# Designing a minibinder against an OmpR/PhoB-type domain

The target is a Pseudoalteromonas protein containing an OmpR/PhoB-type domain, a fold known for binding DNA.

Target sequence: MNTVAANSSDNAMELNKGFIFYHGEDYILSENQEVVKLEPLASKALLYLIEHSERAVSVEELLVKVWGSKFKSMKVVNRCVCLARKALADDMRNPKFIKTIPKRGYKFVGHCMIKNHYLELTAH

Our starting binder has 91 residues: NEEDLSPKEREQLEIKRKILKHEGREGAEAMKLALKRGLVDREKVDKMGRAFDRASGFDAKLGNDEQFKEGMKEFRKLLRKVQEALEESEQ

In silico complex, binder last:
Amino acid sequence: MNTVAANSSDNAMELNKGFIFYHGEDYILSENQEVVKLEPLASKALLYLIEHSERAVSVEELLVKVWGSKFKSMKVVNRCVCLARKALADDMRNPKFIKTIPKRGYKFVGHCMIKNHYLELTAH
Amino acid sequence: NEEDLSPKEREQLEIKRKILKHEGREGAEAMKLALKRGLVDREKVDKMGRAFDRASGFDAKLGNDEQFKEGMKEFRKLLRKVQEALEESEQ
């Protein structure tokens, strides 16, 4: 069982068996092996949504946690979600990764598997 | 020659190097464990190694994006199979 806490390292995440998110370096390797660089804040927003995938995350929460200030425009959140969706070839009308929850915010609805370091499995 | 790269070309090269480092480490350790457990043979180890070498040729040939894509596609396919076998053996 993978937990959100285990995902705090510099490990990569496999999303829906086709994408690898290298959240420490802010890029995604697509299923077609295209390298997509994410802006740092879009990467941080995507990571936050993945880490809290059990619930919808409000725009205000994203502003506080990713931008450090709820006084930023909600448009910066929307743009970062748009960028993350584009990097994942996601469609907001039929989401595989990020779902818009009306009046509540955004929710990660994909499947995330933390890519474990096999060094831990081999005992060094 | 890396010193003649534009800033954009250098960024792409460095990103691919980091990807190869992450995936190469994961692949090497997964294959080591799978070999120890008898889940793969030498031929599969060599096949993954050749796929990784193909993907790594980009650094030496700069701009050969198709070689990176082809090698990485086969490497990731083999890695996924090995990881699935390891997971089944842990049940």

The site spans target strands carrying I20, Y22, Y27, L29, Q33 and V35, loop residues such as K17 and K115, and a helix bearing Y118. The binder meets it with helices 1 and 3. Every structure and outcome here is computed, and none has been tested experimentally. Each step makes replacements in the best design so far, the template, and is compared with it.

## Helix 3 and the middle of helix 1

What happens when helix 3 takes F68W, M72L and Q83E? Binder F68 grazes target L29 and Q33, M72 rests against target Q33, and Q83 brushes target K115 and Y118. The variant ranks lower, and the template stays. It has no reliable modelled placement, so contacts cannot tell us which replacement is responsible.

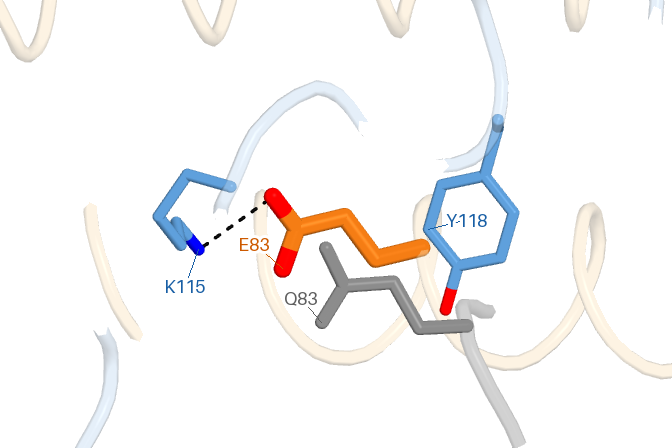
Q83E beside target K115 and Y118, with the old side chain gray, the new one orange and target residues blue. These views use one predicted model apiece and draw its polar contacts as dashes; the text goes by what most predictions agree on, which may be fewer bonds.

What about E26V alone, where the helix 1 glutamate lies against target K115 and Y118? This is predicted to improve binding and becomes the template. Valine only skims target K115 and N116, so the contacts do not explain the gain. Perhaps it avoids partly burying a charge that had no salt bridge.

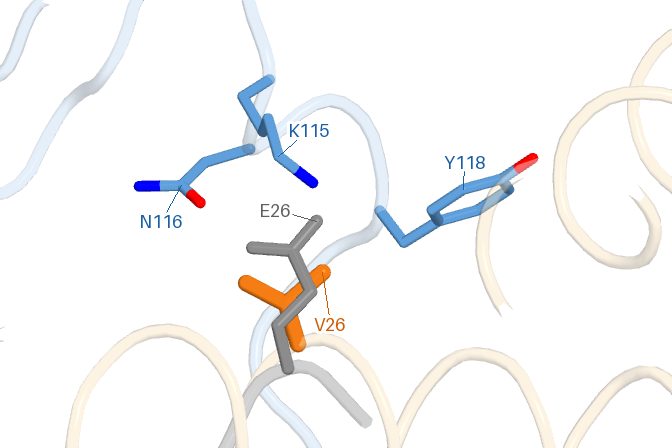
E26V with target K115, N116 and Y118.

## Across the target's strands

How does I15Y with R76H fare? Binder I15 sits against target Y27 and V35. Binder R76 lies along target I20, L29 and Q33, hydrogen bonding to Q33 and the backbone of G18 and S30. The pair ranks far lower, has no dependable pose and is dropped. Histidine probably cannot span arginine's partners, though the bulky tyrosine may also contribute.

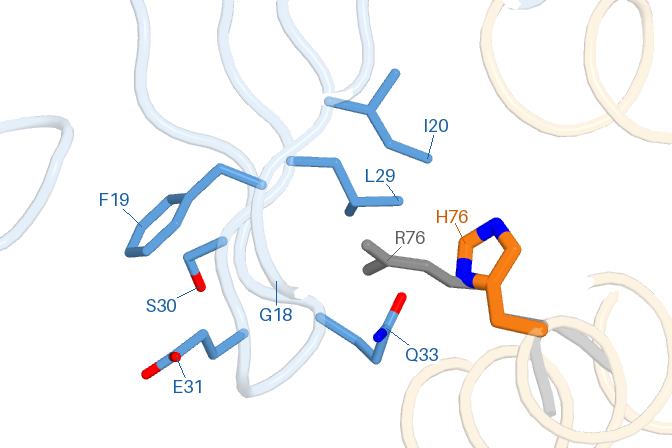
R76H among target G18, I20, L29, S30 and Q33.

And H22R with R80E? Binder H22 touches target Y22 and hydrogen bonds to the backbone of target D10, while R80 meets target K17 and forms a salt bridge with E14. The result is a far poorer predicted binder, so the template stands. Yet R22 touches target S9 and Y22, bonds to the S9 backbone and pairs with E25, and E80 pairs with target K17. These contacts leave the loss unexplained: new salt bridges do not guarantee a better design.

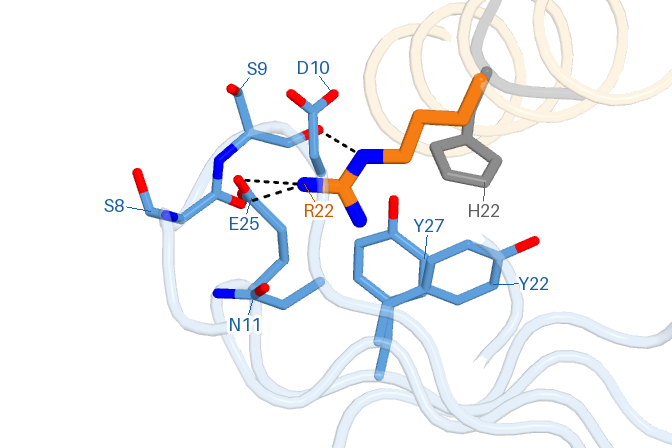
H22R near target S9, D10, Y22 and E25.

## Around target Y118, Q33 and V35

What do E29F and F68W do together? Binder E29 touches target E120 and hydrogen bonds to the L121 backbone, while F68 leans on target L29. The design ranks higher, and both are carried forward. F29 lies against target L119 and A123, and W68 hydrogen bonds to the backbone of target Q33, although binder K73 loses touch with Q33. Removing an acid from beside another acid may help, as may tryptophan's ring NH, a donor that phenylalanine lacks.

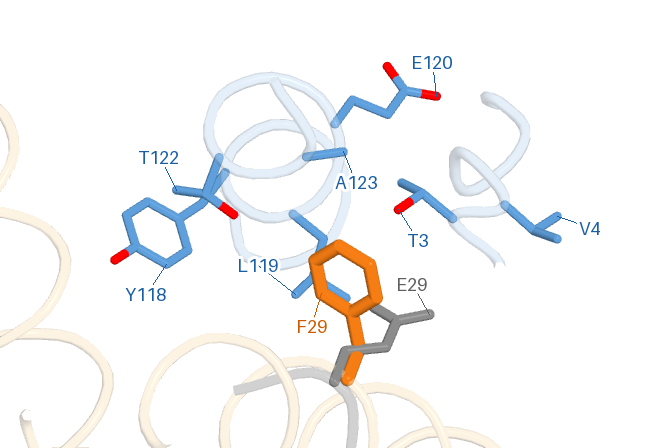
E29F with target L119, E120 and A123.

Suppose we make E11D, I15W and K69Y? Binder E11 just reaches target K37, I15 contacts target Y27 and V35, and K69 touches target Q33 and forms a salt bridge with E34. This is predicted to impair binding greatly, and none is kept. The model cannot place the binder with confidence. Crowding by a large ring at 15 would fit the earlier tyrosine result, but neither replacement is tested alone.

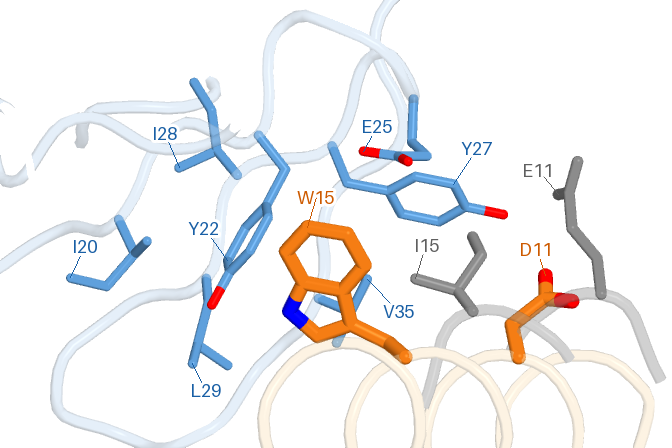
I15W and E11D near target Y22, Y27, L29 and V35.

Where do E23L and Q83E lead? Binder E23 hydrogen bonds to target Y22 and pairs with K115, while Q83 lightly touches target M113, K115 and Y118. They give a better predicted binder, our new template. L23 meets target I20. E83 takes over the salt bridge to target K115 and contacts Y118, with a backbone hydrogen bond, despite sitting near the like charge of target E14. Binder H22 gains a bond to target Y22, while M72 and K73 gain contact with target L29 and Q33 respectively.

The replacements plausibly cooperate, one adding hydrophobic contact while the other keeps the lysine paired. With F68W and Q83E both accepted, suspicion for the first step falls on M72L, though the template has changed since.

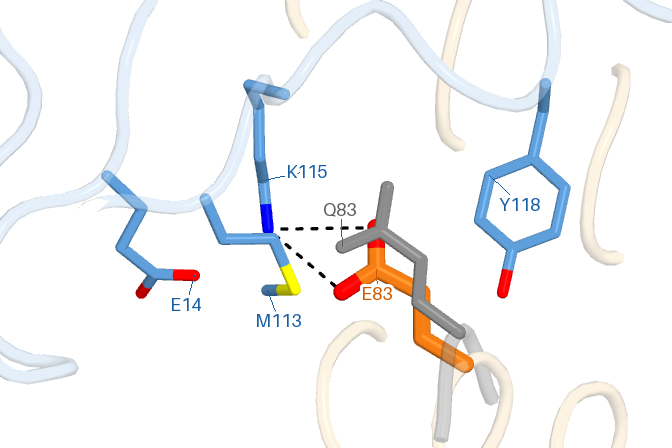
Q83E with target E14, M113, K115 and Y118.

## Along helix 1

What follows from E11W, I19F and F29N? Binder E11 grazes target K37, I19 nestles among target Y22, Y27 and L29, and F29 now rests on target Y118 and T122. This combination ranks far lower and is discarded. With no trustworthy pose, we can only guess that phenylalanine overfills position 19 or that another replacement disturbs the fit.

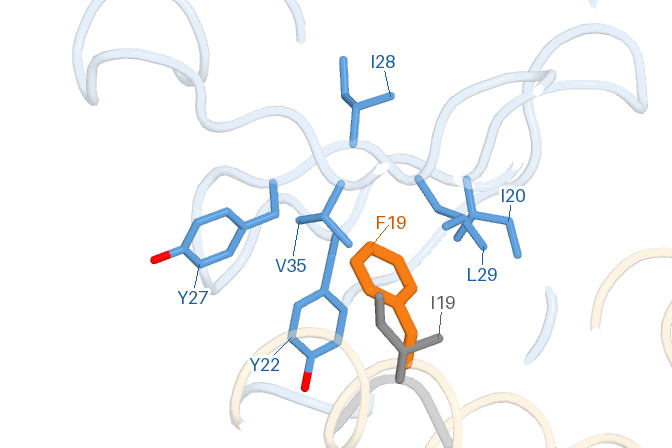
I19F among target Y22, Y27 and L29.

How about I15S, K18H and F29Q? Binder I15 touches target Y27 and V35, K18 pairs with target E25, and F29 contacts target Y118 and T122. Binding is predicted to improve, and all three enter the template. S15 stays against target Y27 with a backbone hydrogen bond, and H18 bonds to Y27 while touching target Y22 and E25. Q29 keeps the ring's neighbours and adds hydrogen bonds to target T122 and the L119 backbone. These polar bonds may outweigh the packing lost by binder W68 at target Q33 and M72 at target L29.

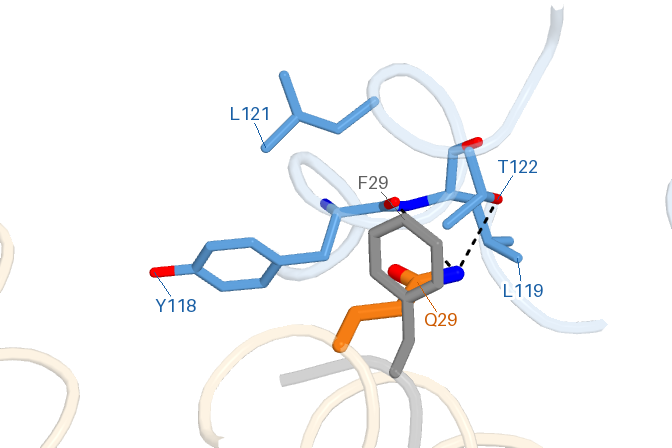
F29Q with target Y118, L119 and T122.

## The charged side chains

What if K69M and R80N remove two positive charges? Binder K69 pairs with target E34, and R80 hydrogen bonds to the backbone of target K17. Predicted binding is about the same, so we keep the template. M69 settles against target Q33, N80 only brushes target E14 and K115, and binder Q12 loses contact with target V35. Neither old interaction seems essential, though the new packing may compensate.

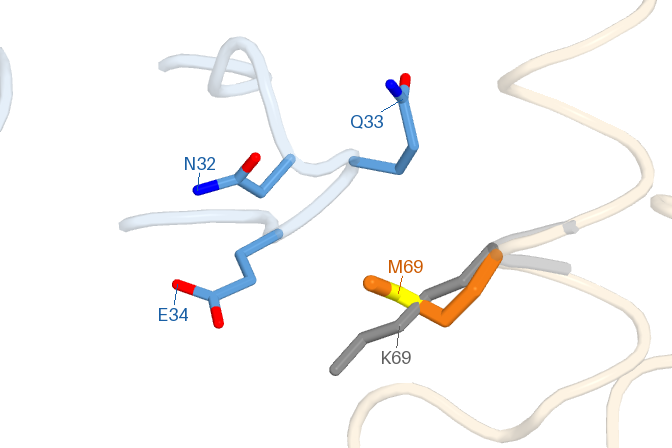
K69M beside target N32, Q33 and E34.

Now, what of R76H with R80L? Binder R76 touches target L29 and bonds to Q33 and the backbone of G18 and S30, while R80 bonds to the target K17 backbone. The variant is a far poorer predicted binder, lacks a credible pose and is set aside. Since position 80 has just tolerated asparagine and R76H has appeared in another large loss, R76H is the likelier cause, although leucine is not cleared.

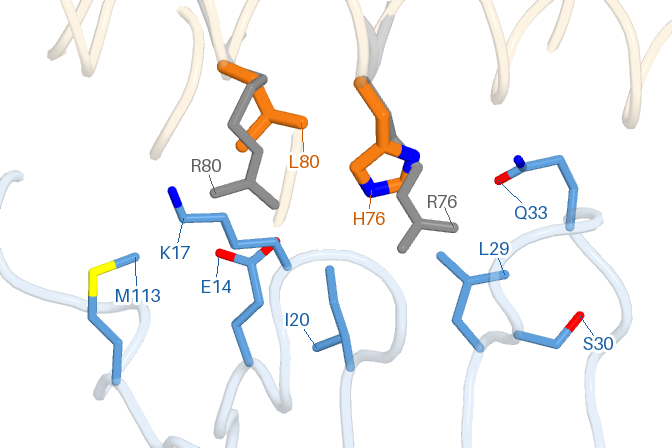
R76H and R80L laid onto the earlier design's pose, near target K17, L29, S30 and Q33.

How do E11K, R80G and L86Q compare? Binder E11 forms a salt bridge with target K37, R80 holds the target K17 backbone, and L86 lies against target Y118. They rank far lower, with no convincing placement, and the template remains. Each is a plausible cause: lysine could repel target K37, glycine could loosen helix 3, and glutamine could weaken a hydrophobic contact.

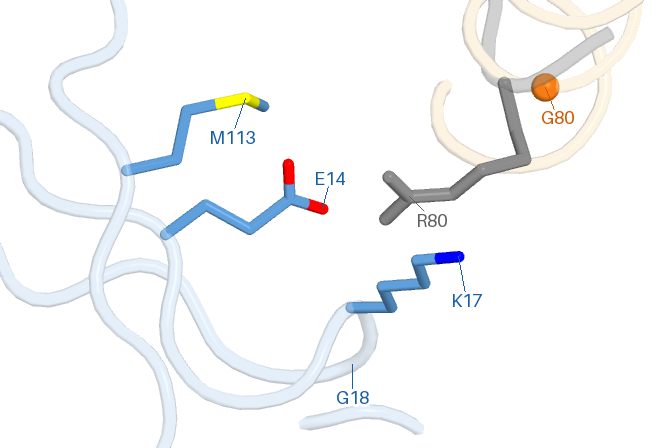
R80G laid onto the earlier design's pose, near target E14, K17, G18 and M113.

## Helix 1 and position 76

What comes of Q12M and L23I? Binder Q12 touches target V35 and hydrogen bonds to its backbone, while L23 contacts target I20. They are predicted to impair binding and are not kept. M12 still touches target V35 but loses the bond, and I23 hardly reaches target I20. Binder H22 also loses its bond to the target K115 backbone, though I19 gains contact with target V35. The missing bonds and isoleucine's different branching may both matter.

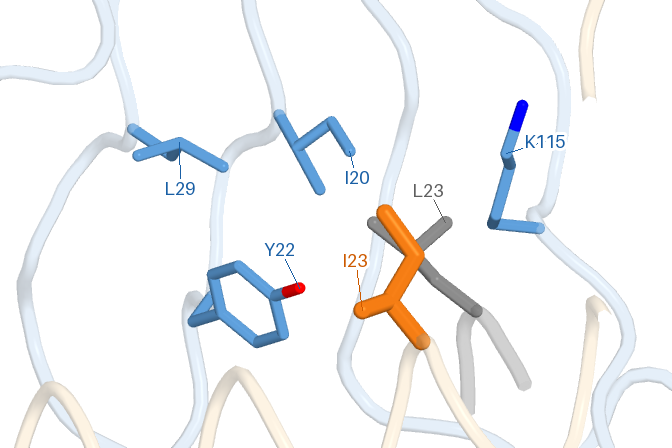
L23I with target I20, Y22, L29 and K115.

What does E11A do alone, given the glutamate's salt bridge to target K37? The ranking is essentially unchanged, and the template stays. Alanine makes no lasting target contact, while binder E83 gains a hydrogen bond to target Y118. This salt bridge appears dispensable, perhaps because water competes well for charges at an interface's edge.

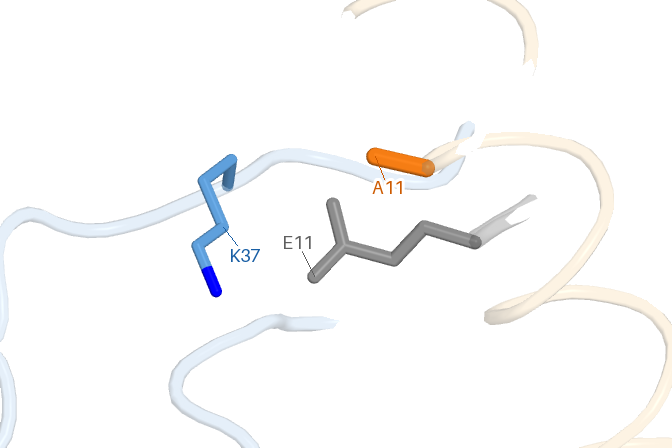
E11A beside target K37.

And I19V, Q29K and R76Y together? Binder I19 contacts target Y22, Y27 and L29, Q29 bonds to target L119 and T122, and R76 bonds to target G18, S30 and Q33. The design ranks far lower and is dropped. The pose shifts: V19 touches target Y27 and V35, K29 grazes target D10, and Y76 bonds to target Y22 and touches H117. Binder E11 and Q12 lose their bonds, while H18 and H22 gain contacts with target E25. Changing several anchors at once probably lets the binder slide.

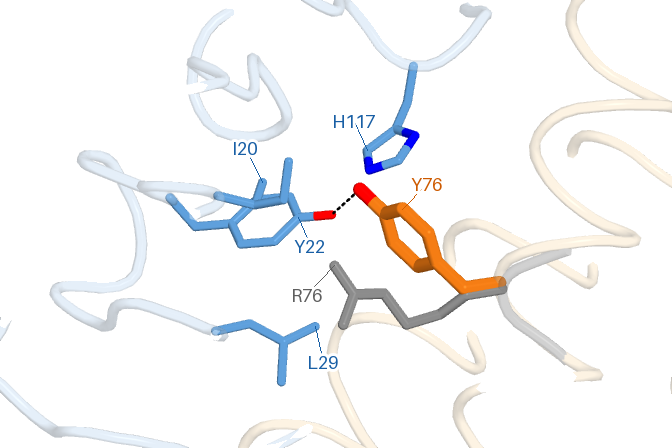
R76Y with the old binder laid onto the new pose, near target I20, Y22, L29 and H117.

What if S15I, H18K and V26E restore starting residues? Binder S15 and H18 bond to target Y27, with H18 also touching target Y22 and E25, and V26 skims target K115 and Y118. Predicted binding holds about level, and the template is retained. I15 touches target Y27 and V35, and K18 touches Y27. E26 now pairs with target K115 and bonds to N116, which may offset binder H22's lost bonds to target Y22 and K115. These positions seem to allow alternatives, hinting that Q29 matters in the earlier triple gain.

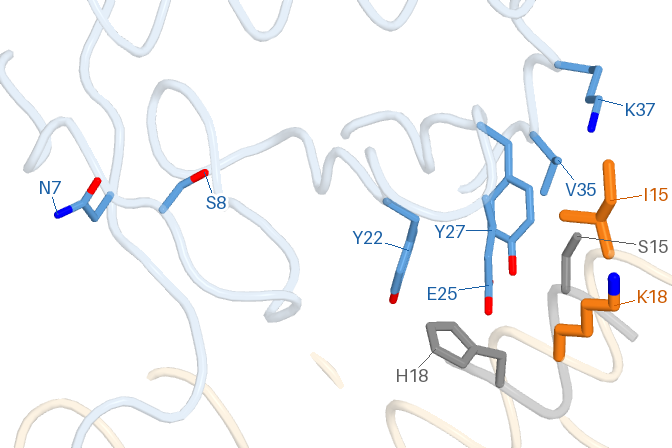
H18K and S15I near target Y22, E25, Y27 and V35.

## The whole interface

The best design comes from the ninth step and carries I15S, K18H, E23L, E26V, E29Q, F68W and Q83E. It ranks far higher than the start, with a confidently predicted interface.

Its sequence: NEEDLSPKEREQLESKRHILKHLGRVGAQAMKLALKRGLVDREKVDKMGRAFDRASGFDAKLGNDEQWKEGMKEFRKLLRKVEEALEESEQ

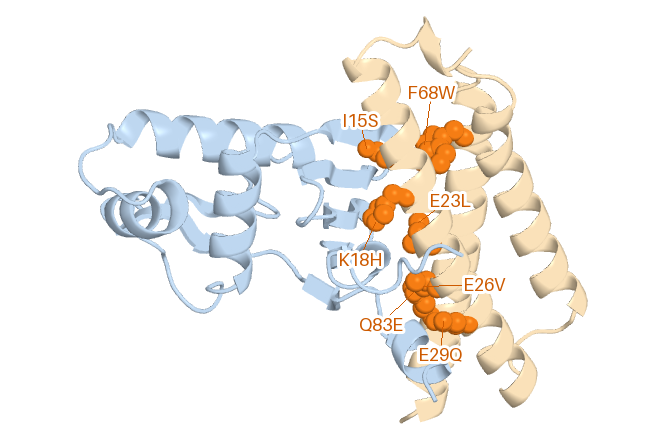
The final complex, with the target pale blue, the binder pale orange and side chains that differ from the start as orange spheres.

What does this target want? Most replacements come in groups, so the lessons are inferences. The predictions favor arginine at binder position 76, reaching target G18, S30 and Q33, and moderately sized hydrophobic residues against the strands: I19 at target Y22, Y27 and L29, and L23 at target I20. They favor polar partners for exposed backbone, including Q12 at target V35, H22 at K115, Q29 at L119 and W68 at Q33. Binder E83 supplies an acid for target K115, and L86 covers target Y118.

Binder positions 11, 15, 18, 26, 69 and 80 accept some alternatives. The predictions argue against large rings at 15 or 19, replacing R76, and combinations that put glutamate, leucine or glycine at 80.